Substitutions in a minibinder against an acyl-CoA thioesterase

The target was the acyl-CoA thioesterase of Profundicola chukchiensis: MKIFKSHVQVRWSDLDPNMHLANQSYMSFTSFARMKALNELGFDTKHMHIWKRGPVIFEEKFNFFREILPDTTIYIHTKISGVSEDFVLFEFEHDLYDEQGQHKAKSKIFGCWLDFTTRKMATELPQEMMGVMEALDTEGARILSKMDIKNLGVAPQNINPEDLK

The starting design was an 83-residue minibinder: SEFTLEDLLRILDSFSNPTVVVENDDDDDDDDDDRRTVIIRPEDGAEPILSVLQEMADELPPDDKAEFDRVLRSNPFWRRFLN

In the starting complex, the binder's second strand paired with a target strand through backbone hydrogen bonds to target E60, F62 and F64. Its first two helices covered a hydrophobic patch around target F58, M121, I149 and L152, bordered by target lysines K120, K146 and K150.

Structures and outcomes alike were computed, and none was measured in an assay. Each mutant was compared with the parent sequence, the best design up to that point, and only improvements were carried forward. Target residues are marked as such, and all others belong to the binder.

1. What D34→W did to predicted binding was reduce it. Loop residue D34 had only grazed target F64, F65 and R66. The mutant could not be placed reliably, and such slight contacts did not explain why a tryptophan was unwelcome.

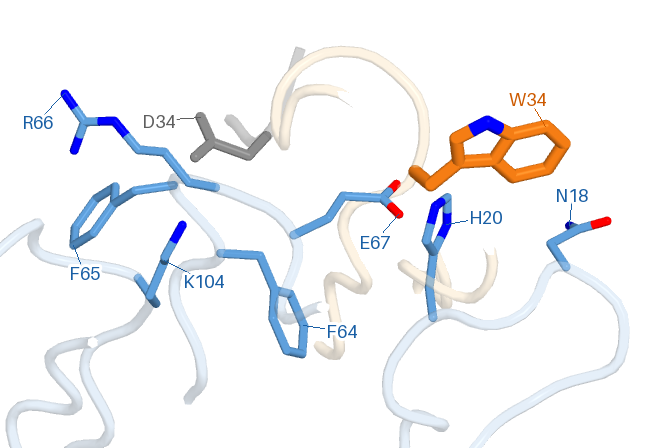
D34→W overlaid on the parent pose near target F64, F65 and R66, with the old side chain gray, the new one orange and target residues blue. Dashes in these pictures mark polar contacts in a single prediction; the text follows the consensus of the predictions, so the two can differ.

2. Following S14→Y + R35→I + R41→T, the binder was predicted to bind more weakly. S14 in the first helix had rested against target G153, loop residue R35 had brushed target F64, and R41 in the pairing strand had formed a salt bridge with target E59. No dependable arrangement emerged. Losing the salt bridge and crowding the target backbone with tyrosine were both plausible costs.

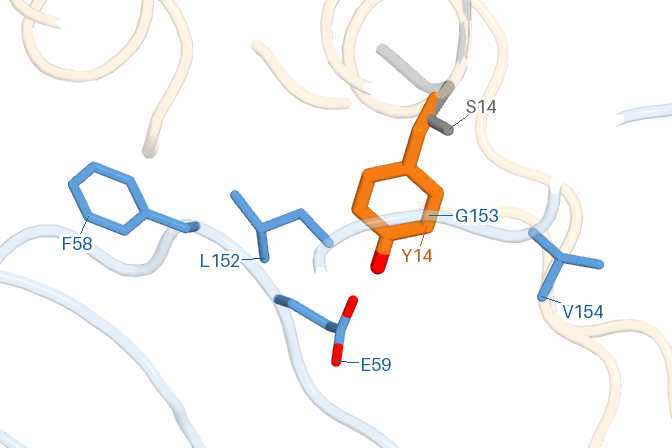
S14→Y overlaid on the parent pose near target L152, G153 and V154.

3. The takeaway for S14→W + T37→I + G45→I was that predicted binding deteriorated. The new contacts were uncertain, but isoleucine could not reproduce the side-chain hydrogen bond from T37 to target N63. The other substitutions added bulk where small residues had approached the target, S14 at target G153 and G45 at target I57 and F58.

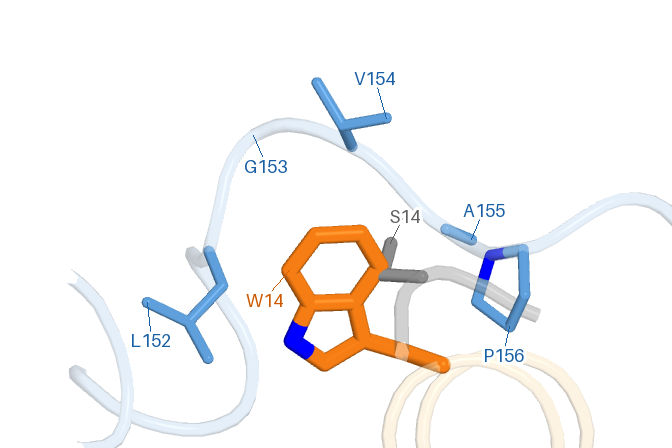
S14→W beside target L152, G153 and V154.

4. F15→L + I40→K + M56→R reduced predicted binding. F15 had lain against target F58 and L152, I40 against target M27 and F62, and M56 against target K146. The mutant found no clear position. Likely penalties included a charge in the nonpolar site of I40 and repulsion between R56 and the target lysine.

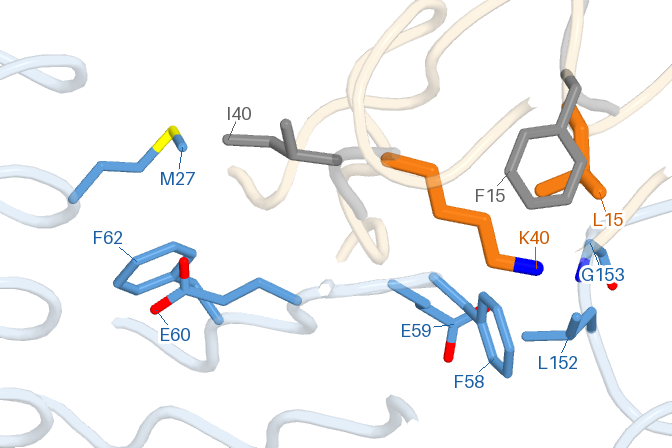
I40→K and F15→L overlaid on the parent pose near target M27, F58, F62 and L152.

5. Following R73→E, the binder was predicted to bind more strongly, and this mutant became the parent sequence. Neither side chain at this third-helix position made a persistent target contact, so the interface did not explain the gain. An effect on overall charge or on the binder's own fold was possible.

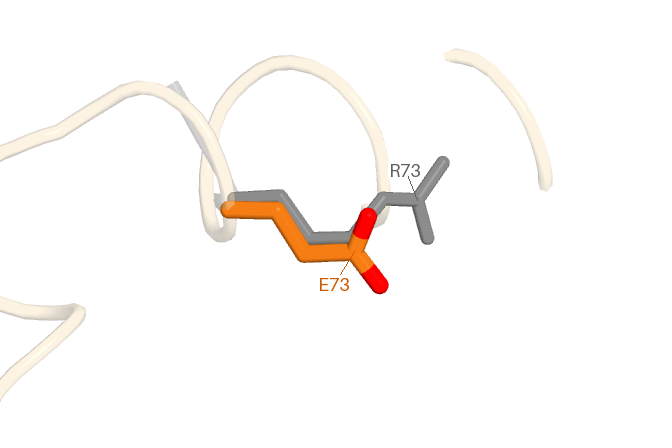
R73→E, with no target residue close enough to draw.

6. For T37→S + I39→F + E47→D, predicted binding deteriorated sharply. On the pairing strand, T37 had met target K61 and N63, and I39 had lain across target E59 and K61. E47 in the second helix had touched target R119. The mutant's placement was unresolved, but removing two β-branched residues, which favor strand geometry, may have loosened the pairing.

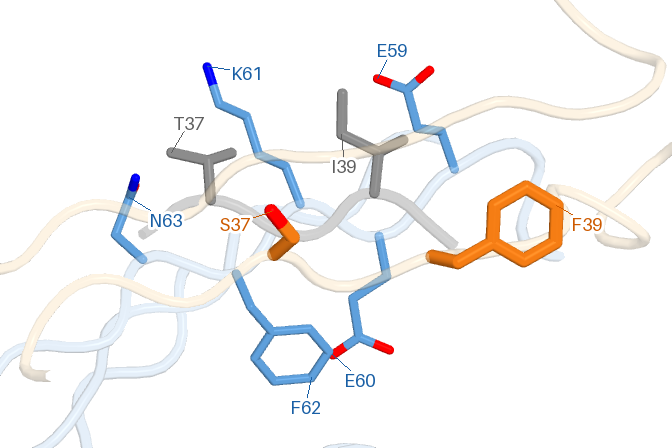
I39→F and T37→S overlaid on the parent pose near target E59, K61 and N63.

7. The computed effect of E2→D + D32→P was to reduce binding. Near the amino terminus, the shorter aspartate kept the backbone hydrogen bond to target K150 but lost the contact with target M147. Position 32 had no lasting target contact before or after, though proline could have restricted its loop.

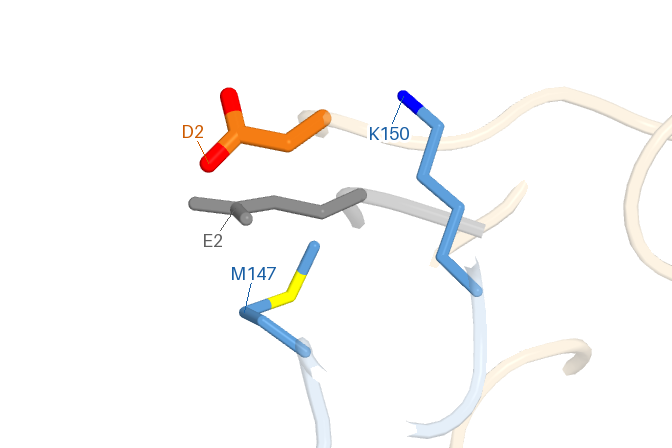
E2→D beside target M147 and K150.

8. Following R36→Y + P48→V + M56→F, modelled binding was stronger, and all three entered the parent sequence. In the second helix, P48 had touched target V56 and L114, whereas valine met target V56, F58 and M121. Y36 retained the backbone hydrogen bond and packing with target F64, and F56 stayed against target K146. Elsewhere, R35 gained target F65, and I11 exchanged target L152 for target K150. A better fit of valine to the hydrophobic patch was an attractive explanation, but no mutant isolated it.

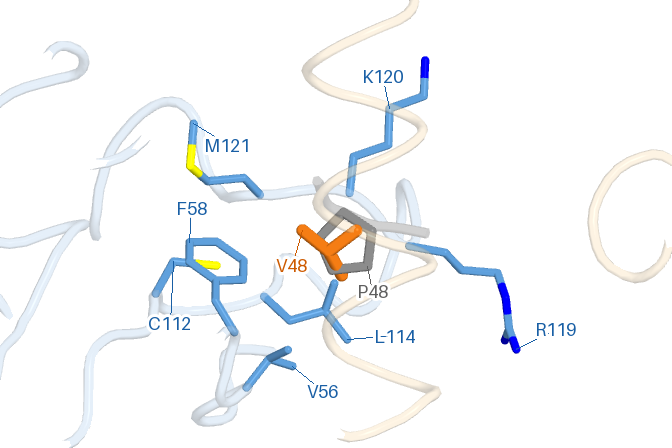
P48→V among target V56, F58, L114 and M121.

9. The takeaway for S14→A + D30→I + D31→S was that predicted binding held steady. Alanine touched target G153 more lightly than serine had, and loop positions 30 and 31 stayed out of regular contact. I11 regained target L152 while R35 lost target F65. The serine hydroxyl appeared dispensable.

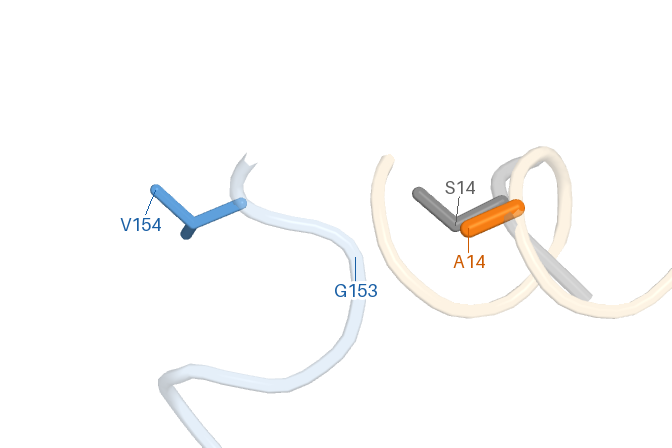
S14→A beside target G153 and V154.

10. V38→Q + I39→P greatly reduced predicted binding. In the middle of the pairing strand, V38 had hydrogen-bonded to the backbone of target F62 and nestled against target N23 and F64, while I39 faced target E59 and K61. No trustworthy complex emerged. Proline probably distorted the strand, and glutamine may have been too long and polar for the valine's site.

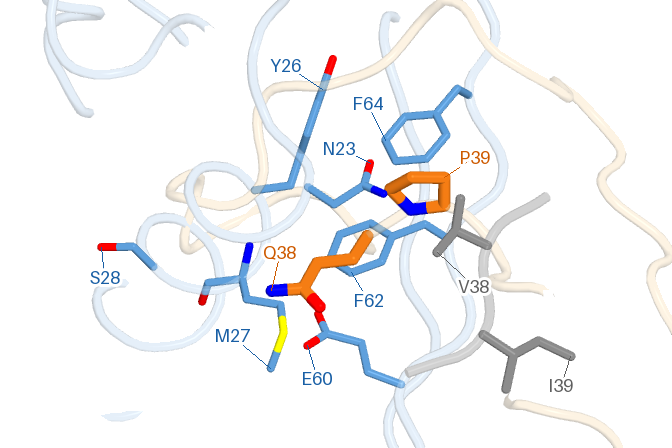
I39→P and V38→Q overlaid on the parent pose near target N23, F62 and F64.

11. Following E2→R + F3→M + R10→Q, the binder was expected to bind about as strongly as before. R2 remained peripheral, and M3 kept the contact with target K150 while adding target M147. R10 had hydrogen-bonded to the backbone of target K150 and touched target V154, whereas Q10 leaned on target G153. A new hydrogen bond from S14 to the backbone of target L152 may have helped compensate.

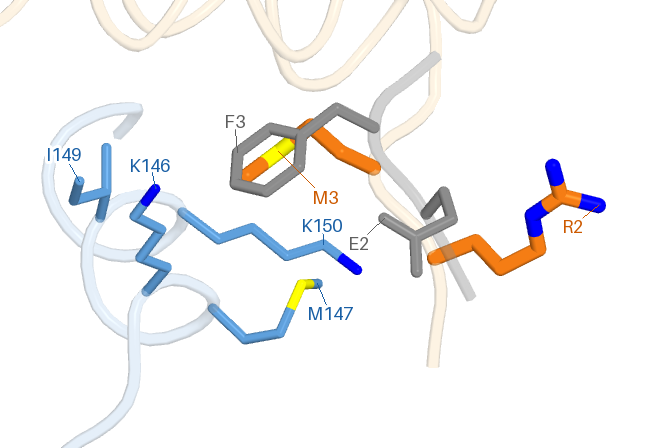
F3→M and E2→R beside target K146, M147 and K150.

12. For V38→W + I49→Y, predicted binding deteriorated severely. V38 had fitted against target N23 and F64, and I49 in the second helix against target F58 and L152. The mutant could not be positioned with confidence. Large aromatic rings at these sites may have pushed the strand or helix away from the target.

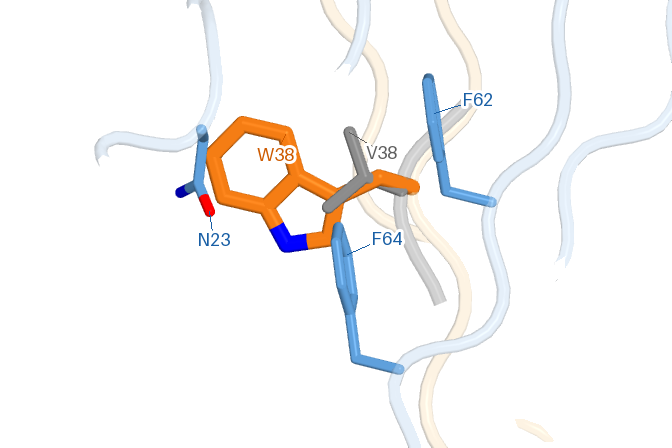
V38→W beside target N23, F62 and F64.

13. What S1→Q + V48→W did to predicted binding was reduce it greatly. The terminal serine had only skimmed target M147 and K150, whereas V48 had sat among target V56, F58 and M121. Although the new geometry was uncertain, tryptophan overfilling that site seemed the likelier cause.

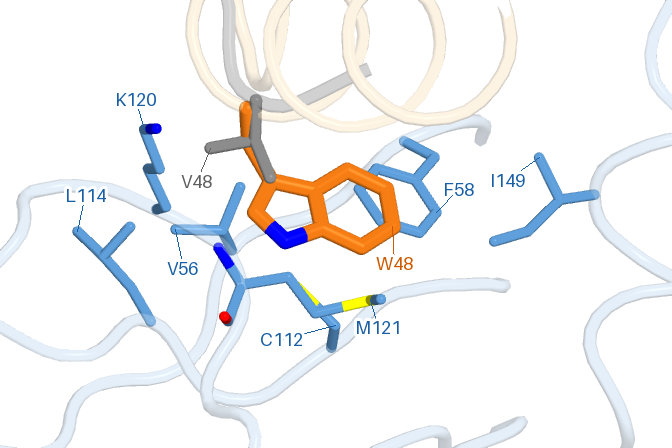
V48→W overlaid on the parent pose near target V56, F58 and M121.

14. Following R10→I + R35→F + I49→F, modelled binding was weaker. I10 reached target G153 and A155 but lacked the arginine's hydrogen bond to the backbone of target K150. F35 touched target F64 as well as F65, and F49 added target I149 to its existing partners. The added packing did not yield a gain, perhaps because of the lost hydrogen bond or strain from the larger rings.

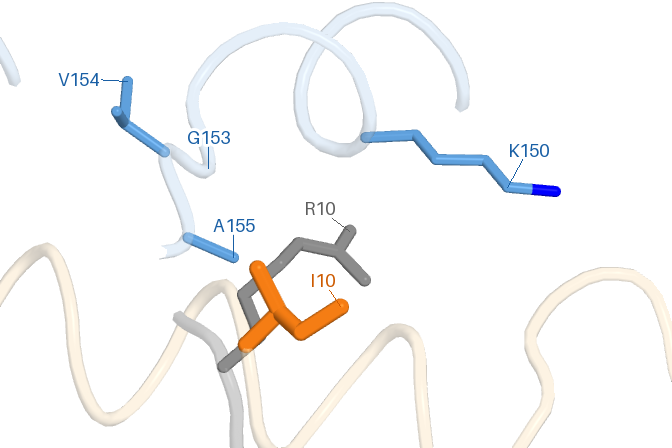
R10→I beside target K150, G153, V154 and A155.

15. The takeaway for R35→V + G45→W was a steep fall in predicted binding. R35 had rested on target F65, and G45 in the second helix had lain close to target V56, I57 and F58. No reliable binding mode remained. Glycine probably allowed a close approach that left no room for tryptophan, consistent with the earlier loss in the mutant containing G45→I.

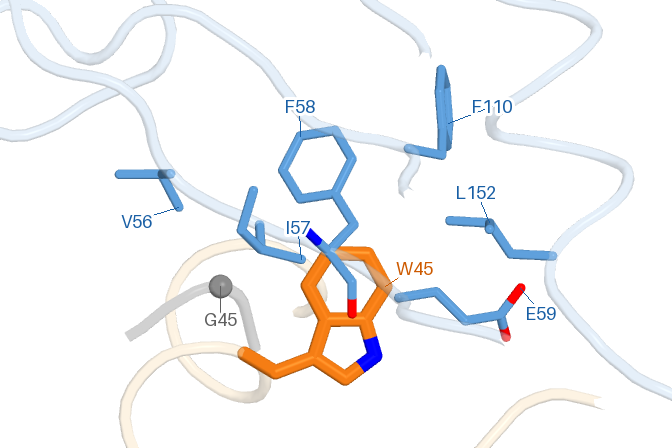
G45→W overlaid on the parent pose near target V56, I57 and F58.

16. D44→E did essentially nothing to predicted binding. Both acidic side chains, early in the second helix, only grazed target V56, so the extra methylene apparently mattered little. I49 lost its contact with target L152 without evident cost.

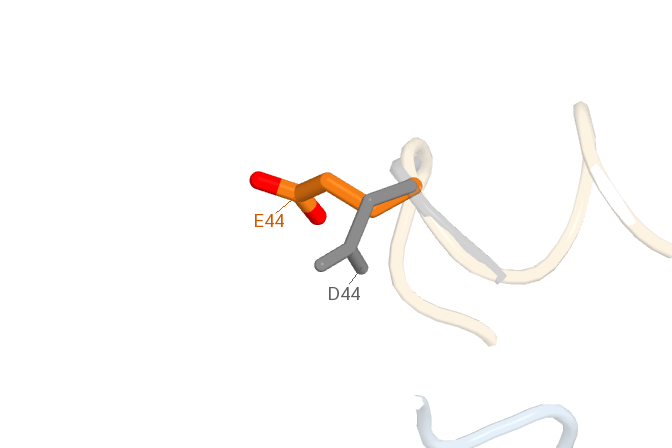
D44→E, with no target residue near enough to show.

17. Following S14→A + V22→Y, the binder was predicted to bind more strongly, and both substitutions joined the parent sequence. A14 again eased away from target G153, while Y22 in the first strand just reached target A155, where valine had made no regular contact. Contact with target L152 passed from I49 to I11. Since S14→A had appeared in a neutral mutant, tyrosine was the likelier contributor, but it was not tested alone and its light contact explained little.

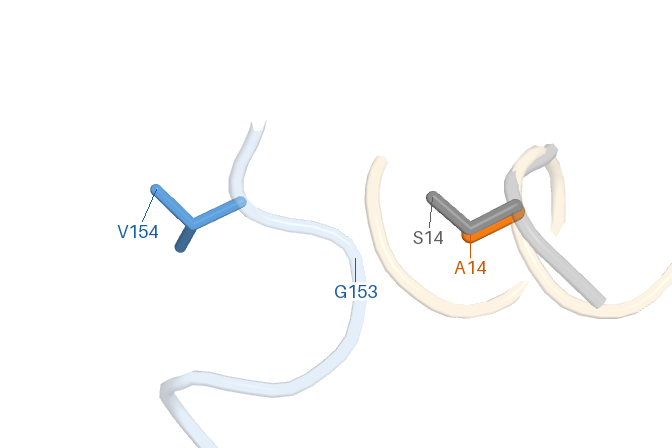
S14→A near target G153 and V154.

18. For Y36→K + T37→V + R41→M, predicted binding deteriorated. K36 preserved the backbone pairing and packing with target F64. V37 touched target K61 and P156 but lost the hydrogen bond to target N63, and M41 gave up the salt bridge with target E59 to lie against target L152 and G153. Nonpolar contacts seemed a poor exchange for these polar ones.

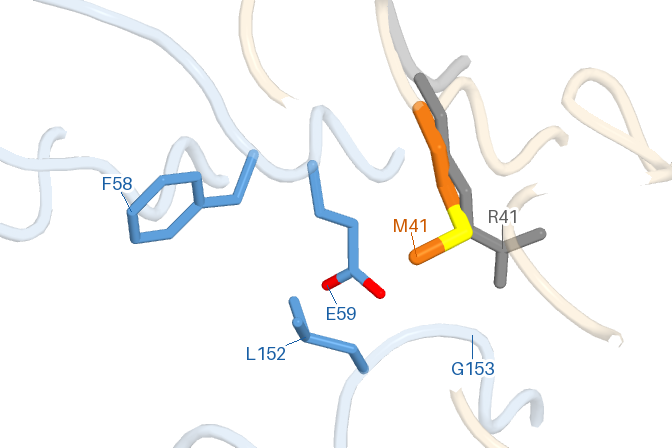
R41→M among target F58, E59, L152 and G153.

The best design was mutant 17, carrying S14→A + V22→Y + R36→Y + P48→V + M56→F + R73→E. Its interface was modelled with confidence, and it was predicted to bind far better than the starting design.

Its sequence was: SEFTLEDLLRILDAFSNPTVVYENDDDDDDDDDDRYTVIIRPEDGAEVILSVLQEFADELPPDDKAEFDRVLESNPFWRRFLN

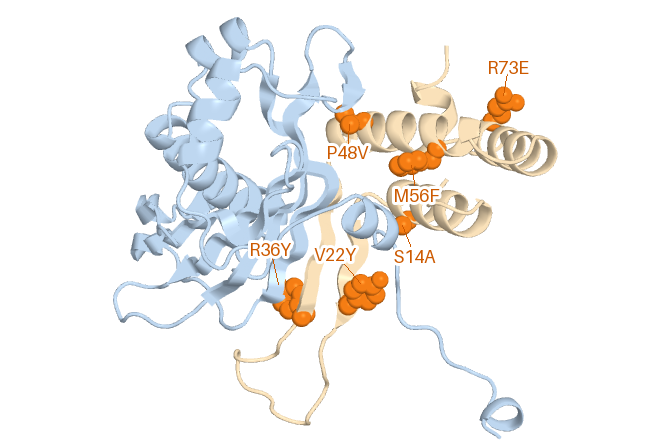
The whole final complex, with the target pale blue, the binder pale orange and side chains that differ from the start as orange spheres.

The predictions favored an intact strand across binder positions 36 to 41, paired with the backbone of target E60, F62 and F64. They favored β-branched V38, I39 and I40, a hydroxyl at 37 for target N63, and a positive charge at 41 for target E59. Over the hydrophobic patch around target F58, they favored aromatic F15, modest aliphatic side chains at 48 and 49, and glycine at 45. At the rim, the best design had a small residue at 14, F56 against target K146, and acidic D7 and E55 paired with target K150 and K120, respectively.

Most substitutions came in groups, so these preferences for single positions remained inferences. With that caution, the predictions argued against proline in the pairing strand, a charge at 40, large aromatics at 14, 38, 45, 48 or 49, and trading the strand's polar contacts for more hydrophobic surface.